User: The target is the ribonuclease VapC.

Target sequence: MIVLDTHALVWWATGSDELSDPARAAIDRELQDGQIIVSAISAWEVAMLVERERLVLAMDVDTWLATIADIDAISFVPVDTEIATKSVHLPGDFHKDPADRMIVATARKLAVPLVTRDEKIRAYSHVKTIW

Starting binder: SAAIERHLAKFAELIKGAARVDRPVEEKVLQLASLFFLLVKRKVPSLDYGKVMEYVMAFLREIFRRAKETGDPEQTARDVDRLIELLRELLASQ

Modelled complex:
Amino acid sequence: MIVLDTHALVWWATGSDELSDPARAAIDRELQDGQIIVSAISAWEVAMLVERERLVLAMDVDTWLATIADIDAISFVPVDTEIATKSVHLPGDFHKDPADRMIVATARKLAVPLVTRDEKIRAYSHVKTIW
Amino acid sequence: SAAIERHLAKFAELIKGAARVDRPVEEKVLQLASLFFLLVKRKVPSLDYGKVMEYVMAFLREIFRRAKETGDPEQTARDVDRLIELLRELLASQ
């Protein structure tokens, strides 16, 4: 079981070469026999990126997200009250935006690695990362 | 299986929708081929995905090139139906 951050999700689903070889290998293993967790906050982030024309898709964003949800091994998980509060109380010195904090809190609650390129998240000692 | 037929029907609609999107052909091809692969990989694990992906991408390039050239949505739908039928037969032979 792994968690994807928003950029890893987008790079993976669009076939981008921005996804690292270790990240692709980890995702491919979970796609075959495991589980890939995506926070519902990543759906919000993708919708915002499309709205702001920072991400261009070959289809409307609702269709894209519904297609991602149909992929075997993919589970969208909500930001419930536990995750929301854990994101505020993350241990150590960790300064990231609310979406990144909620994604990190999700990976911590599930005790699984987070696939991320973000150098600040990768340097954060209280979550295992893959890149 | 019923899941594979649902994914093929969805893929057909995605291709037809993308044919109307004014974006570079290679960008659309890569996005659609990637989504197809992700939808079917766990359902048909024995498939030679390297070869199938090359075939799907080549077919999608031709579909989008003809769609741009003709502007004929009925021709596009016929082209999509041909790809889906070939994929159905290929996936069933696994």

Expert: Every structure and effect on binding described here is a computational prediction, not a measurement.

User: How do the binder mutations R23Y, L30Y and L38Y together affect affinity?

Expert: Predicted affinity increases, and this variant becomes the current lead. In the binder's loop, Y23 reaches target V56, L57 and A58, where arginine met only V56. On helix 2, Y30 lies against target G15 as leucine did. Y38 stays against target W12 and I71, trades A13 for L31, and adds a hydrogen bond to W12, which a leucine side chain cannot make. Binder K28 and Q31 lose some contacts. Because the mutations come together, none can take the credit alone.

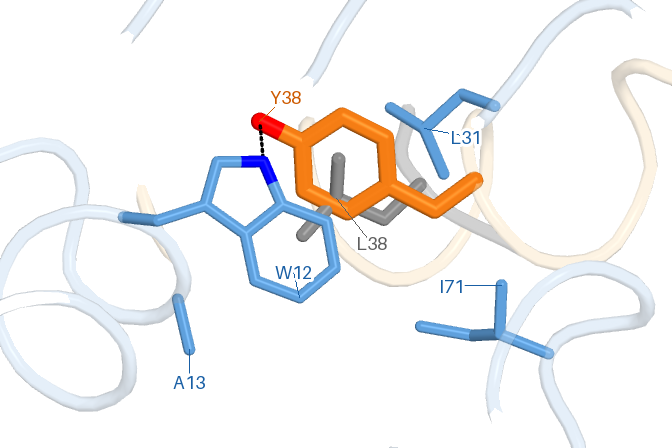
L38Y, with the old side chain gray, the new one orange, and target W12, A13, L31 and I71 blue. Only one of the repeated predictions is pictured each time, with dashes for its possible hydrogen bonds; the discussion ignores those that don't recur across predictions.

User: True or false: Y30R would cost the binder some binding.

Expert: False; it is predicted to gain binding, so R30 is carried forward. Arginine rests on target G15 just as tyrosine did, so its own contacts don't explain the gain. Elsewhere, binder Y23 and Q31 pick up hydrogen bonds to the target backbone at V56 and A58, respectively, which may contribute.

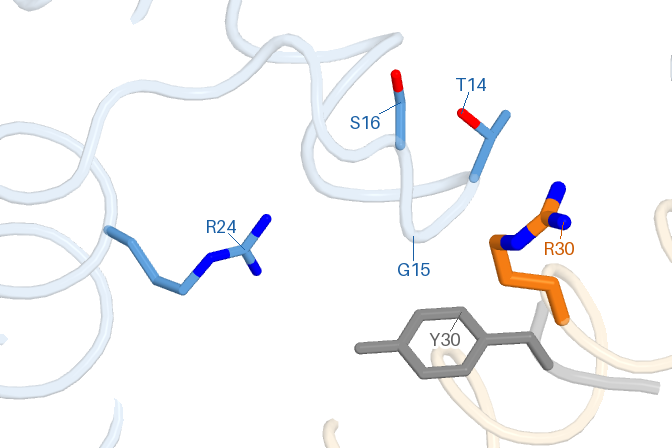
Y30R beside target T14, G15, S16 and R24.

User: Is Y23M favourable or unfavourable for binding?

Expert: Favourable, by prediction, and M23 joins R30 and Y38 in the current lead. Methionine gives up tyrosine's hydrogen bond to the target's V56 backbone but still covers V56, L57 and A58. Binder Q31 now bonds to that backbone, while binder L14 and V21 meet target M59 and A58. A flexible nonpolar chain may let these neighbours settle more closely.

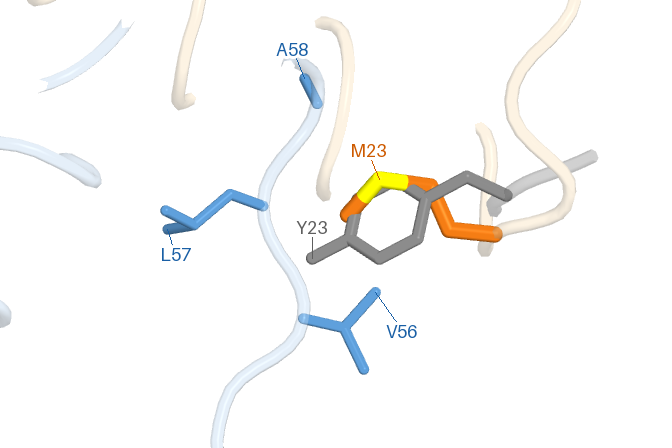
Y23M with target V56, L57 and A58.

User: What does K10Y do to affinity?

Expert: Computed affinity decreases, so K10 stays. On helix 1, lysine lies against target T67 and forms a salt bridge with D70. Tyrosine keeps the T67 contact and adds a hydrogen bond there, but that apparently cannot replace the charge pairing.

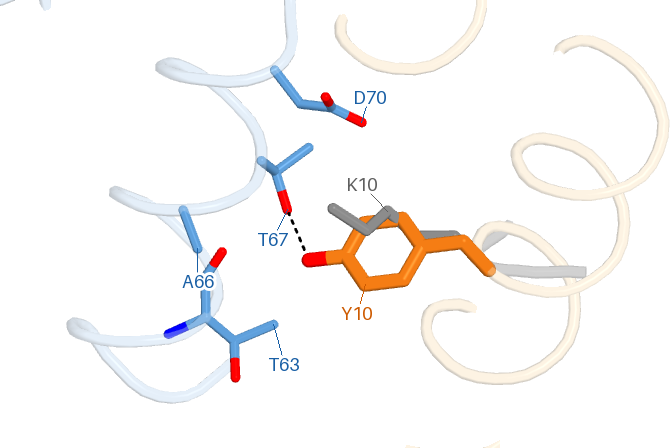
K10Y near target T63, A66, T67 and D70.

User: Is it true that K10V would weaken binding?

Expert: True, the modelled binding weakens. The short, uncharged valine holds neither target T67 nor D70, and binder V21 comes away from target A58. Both replacements at position 10 remove the salt bridge, which suggests that the positive charge matters.

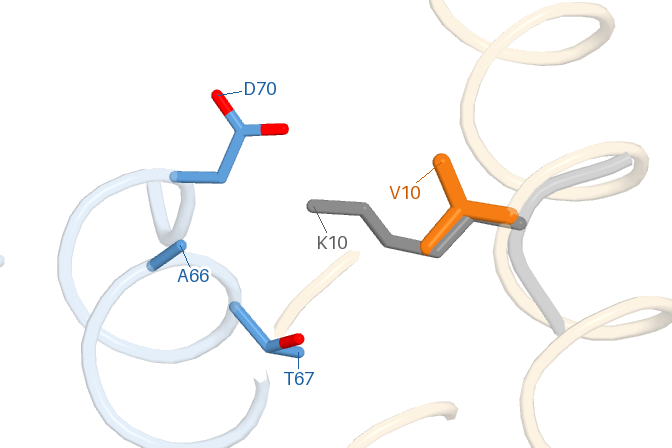
K10V with target A66, T67 and D70.

User: State whether L32F is favourable or unfavourable.

Expert: Unfavourable in the prediction. On helix 2, leucine only grazes target M59, whereas phenylalanine presses against A58 and M59. However, binder V21 and Q31 stop packing against target A58, and binder L35 loses target M59. The ring may gain its place by crowding out its neighbours.

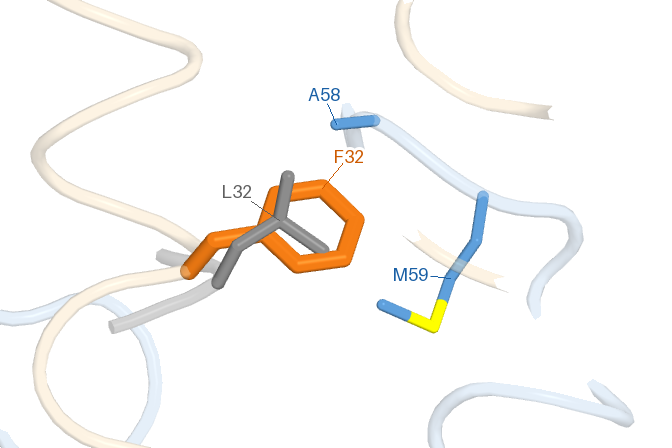
L32F beside target A58 and M59.

User: Evaluate the effect of Y38H on affinity.

Expert: Affinity is expected to decrease. Histidine reproduces tyrosine's hydrogen bonding to target W12 and its packing with W12, L31 and I71, and binder S34 even gains bonds to the target backbone. The contacts don't account for the loss, though a smaller, more polar ring may suit this hydrophobic patch less well.

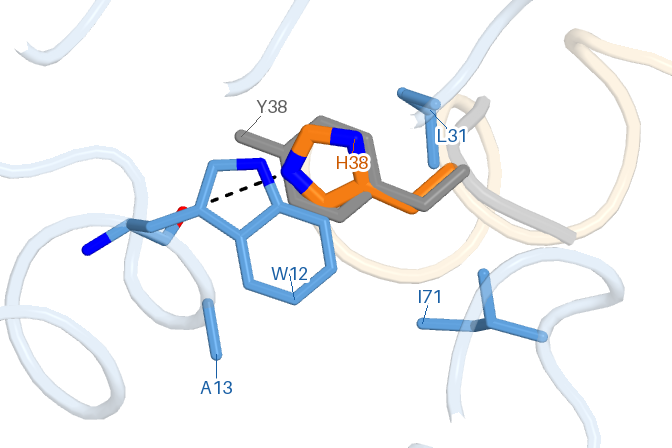
Y38H among target W12, A13, L31 and I71.

User: True or false: A18Q would sacrifice some binding.

Expert: True, a loss is predicted. Alanine on helix 1 scarcely reaches target A58, while glutamine bonds to its backbone and lies against A58 and M59. No contact is lost elsewhere, so the result is unexplained, and it shows that added contacts need not improve a design.

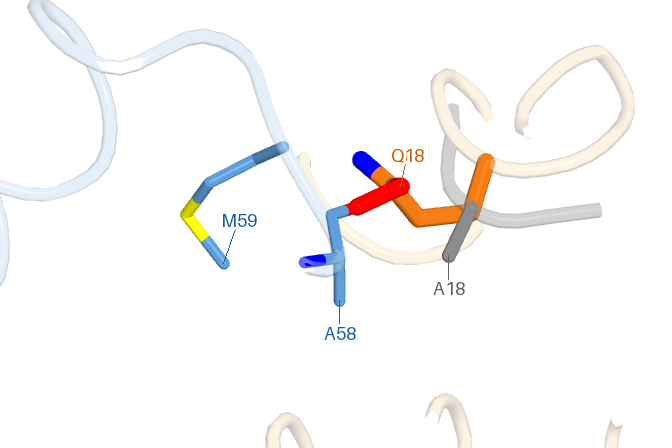
A18Q next to target A58 and M59.

User: Are V21T, Y38N and K43R together favourable or unfavourable?

Expert: Strongly unfavourable for predicted binding. In the loop, T21 keeps little of valine's contact with target A58. N38 still meets target W12 and I71 but loses L31 and the hydrogen bonds to W12. On helix 2, R43 preserves the salt bridge to target D72. A small polar residue at 38 is a plausible cause, but this variant doesn't isolate it.

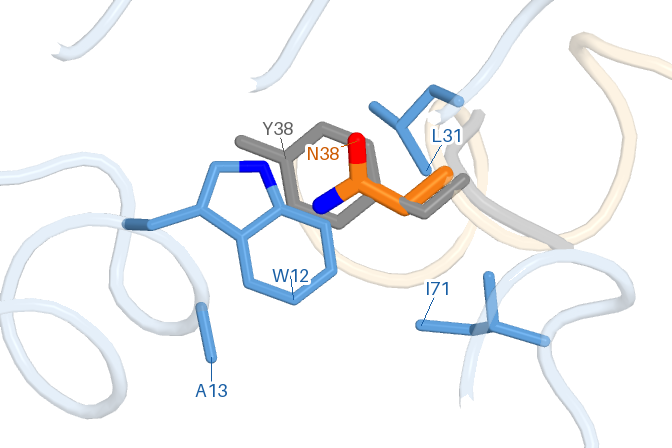
Y38N with target W12, A13, L31 and I71.

User: How does affinity respond to R6K, K28W and Y38L?

Expert: Modelled affinity falls. On helix 1, K6 loses arginine's salt bridge to target D70. On helix 2, W28 merely brushes target A58, as lysine did. L38 sits against target W12, A13 and I71, without tyrosine's hydrogen bonds or its reach to L31. The losses at 6 and 38 could each contribute.

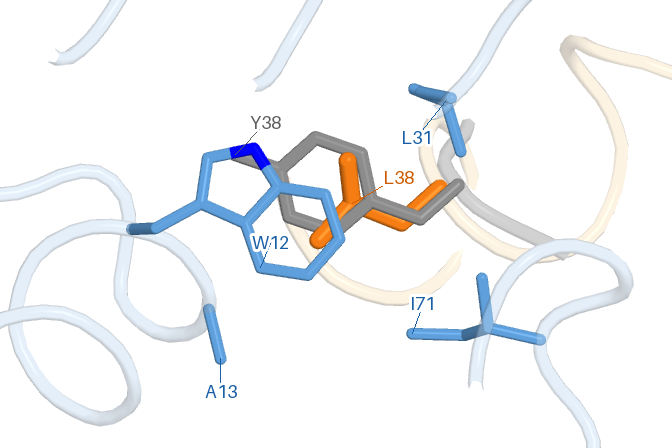
Y38L amid target W12, A13, L31 and I71.

User: True or false: K43E would reduce binding.

Expert: False; predicted binding is about the same, and the current lead keeps K43. Glutamate replaces a salt bridge to target D72 with neighbouring negative charges, while binder P45 gains contact with target Q32. Tolerating a charge reversal suggests that this bridge contributes little.

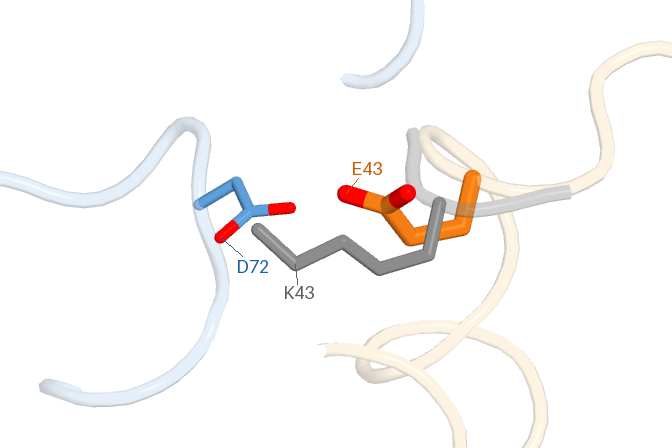
K43E beside target D72.

User: Is L35K favourable or unfavourable?

Expert: Very unfavourable, according to the prediction. Leucine on helix 2 rests against target M59 and T67. Lysine keeps both and reaches W64, but brings a charge into largely nonpolar surroundings, where shedding water is probably costly. Binder V21 also loses target A58, and Y38 loses its bond to the target's W12 backbone.

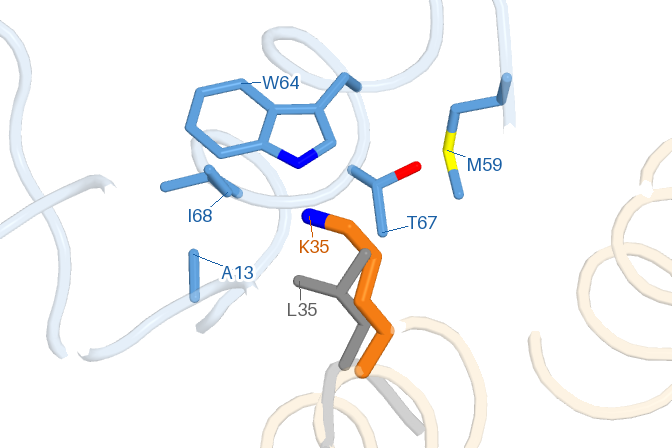
L35K with target A13, M59, W64, T67 and I68.

User: What is the effect of R30H on affinity?

Expert: No discernible effect is predicted, so R30 remains. Arginine lies against target G15, whereas histidine only skims T14 and G15. Close packing here therefore seems dispensable, and the contacts leave open why tyrosine does less well.

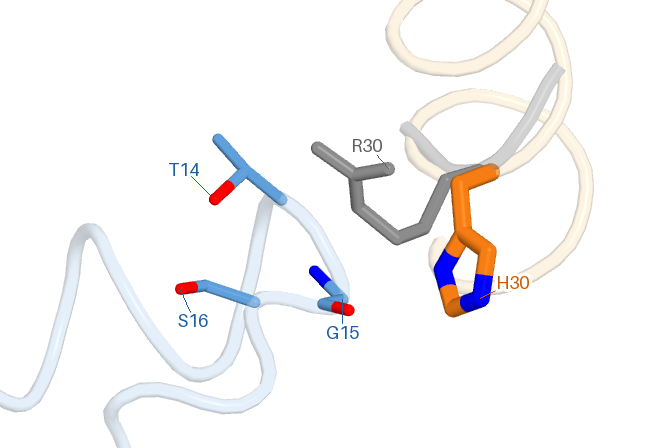
R30H near target T14, G15 and S16.

User: Is it true that Q31S would cost some binding?

Expert: No; computed binding is retained, though the current lead keeps Q31. On helix 2, glutamine touches target T14, L57 and A58 and bonds to the backbone of V56 and A58. Serine keeps only T14. Binder K10 gains a hydrogen bond to target T67, and binder L35 loses target M59. Glutamine's bonds may bring little net benefit, since the same groups can bond to water instead.

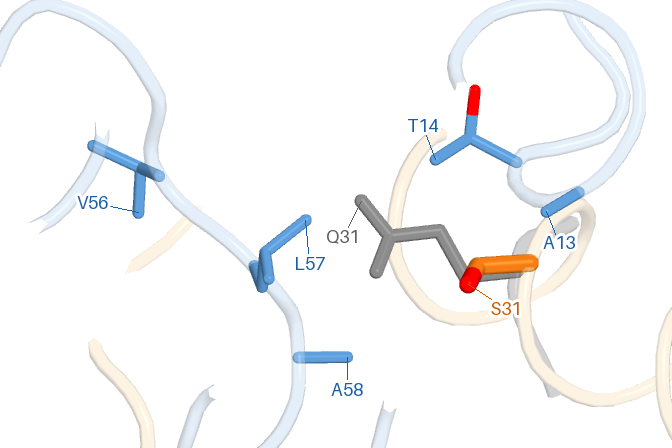
Q31S with target A13, T14, V56, L57 and A58.

User: State whether R42N helps or hurts binding.

Expert: It is predicted to hurt. From helix 2, arginine bonds to the target backbone at E30, L31, Q32 and G34 and lies against D33, D72 and A73. The shorter asparagine keeps only the bond to L31, and binder Y38 loses its bond to the target's W12 backbone. Losing touch with the region around target D72 may be part of the cost.

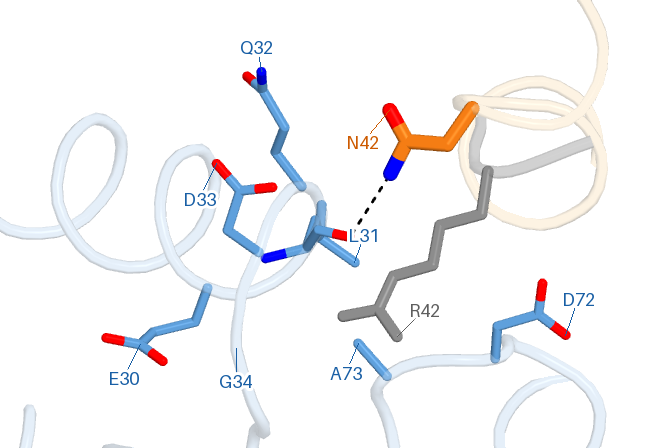
R42N beside target E30 through G34, D72 and A73.

User: Evaluate the combined effect of V21L, L35W and K43H.

Expert: Predicted affinity drops sharply. L21 keeps valine's contact with target A58, and H43 swaps the salt bridge to target D72 for a hydrogen bond. W35 adds target A13, W64 and I68 to leucine's contacts and bonds to the A13 backbone. Meanwhile, binder K10 loses its bridge to target D70, and binder M23 and R42 lose target L57 and D72. The bulky tryptophan might wedge the surfaces apart, although the other mutations could share the blame.

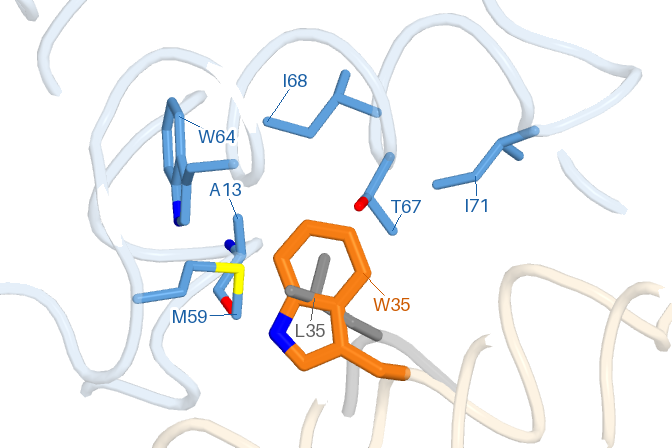
L35W among target A13, M59, W64, T67, I68 and I71.

User: True or false: R42S would weaken binding.

Expert: False; binding is expected to hold about level, and R42 stays. Serine gives up arginine's backbone bonds but still touches target D72 and forms a hydrogen bond to it. Binder S34 gains a bond to the target's A13 backbone, while binder Y38 and K41 lose some contact. Arginine and serine both engage D72 and asparagine does not, which may explain their different outcomes.

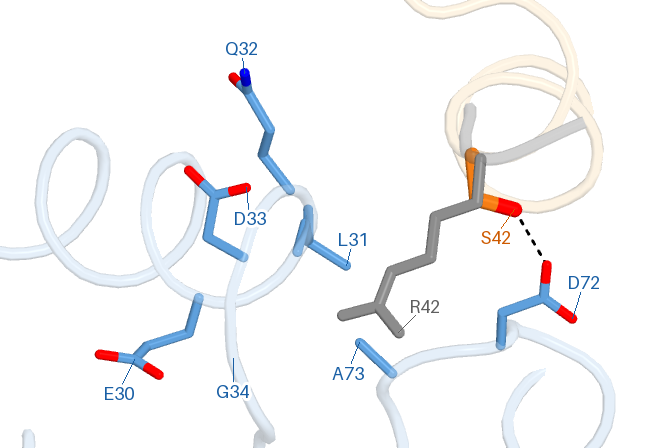
R42S with target E30 through G34, D72 and A73.

User: Is Y38V favourable or unfavourable?

Expert: Highly unfavourable for modelled binding. Valine still touches target W12, L31 and I71, but the hydrogen bonds to W12 disappear, and binder V21 and R42 lose target A58 and D72. A short, beta-branched side chain probably fills this site poorly, and it is also less suited to a helix.

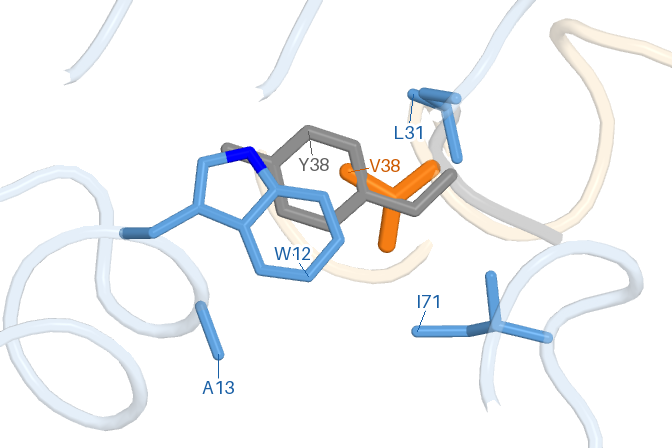
Y38V near target W12, A13, L31 and I71.

User: How does Y38R affect affinity?

Expert: Computed affinity decreases, so Y38 stays. Arginine keeps the bond to the target's W12 backbone and the packing with W12 and I71, but loses the other hydrogen bond to W12 and the L31 contact. A flexible, charged chain seems an incomplete substitute for the aromatic ring.

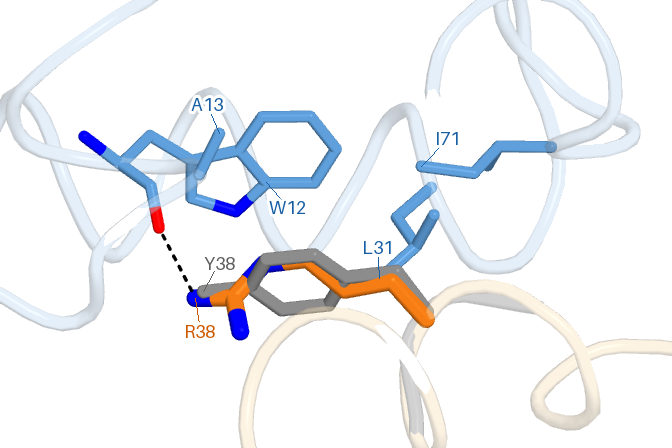
Y38R beside target W12, A13, L31 and I71.

User: Which design is best overall?

Expert: The current lead, which carries R23M, L30R and L38Y relative to the start. It is predicted to bind far better than the starting binder, and its interface is modelled with confidence.

Final sequence: SAAIERHLAKFAELIKGAARVDMPVEEKVRQLASLFFYLVKRKVPSLDYGKVMEYVMAFLREIFRRAKETGDPEQTARDVDRLIELLRELLASQ

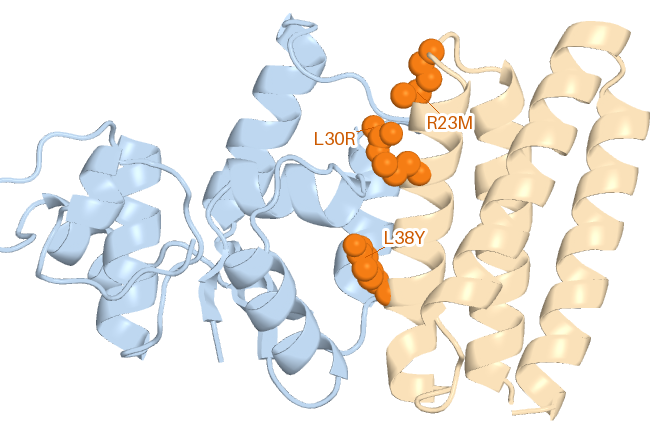
The final complex, with the target pale blue, the binder pale orange, and the side chains that differ from the start as orange spheres.

User: What does this target want from a binder?

Expert: The predictions favour tyrosine at binder position 38, where it packs with target W12, L31 and I71 and hydrogen-bonds to W12. Every variant that replaces it does worse. They also favour a medium-sized nonpolar residue, leucine, at 35 against target M59 and T67, methionine at 23 along target V56 to A58, and a positive lysine at 10 paired with target D70.

Other binder positions allow more freedom: arginine or histidine at 30, glutamine or serine at 31, lysine or glutamate at 43, and arginine or serine at 42, both of which reach target D72.

The predictions argue against asparagine at 42, an uncharged residue at 10, and larger side chains at 18 or 32 beside target A58 and M59. They weigh most heavily against lysine at 35 and valine at 38, with tryptophan at 35 and asparagine at 38 also suspect, though seen only alongside other mutations.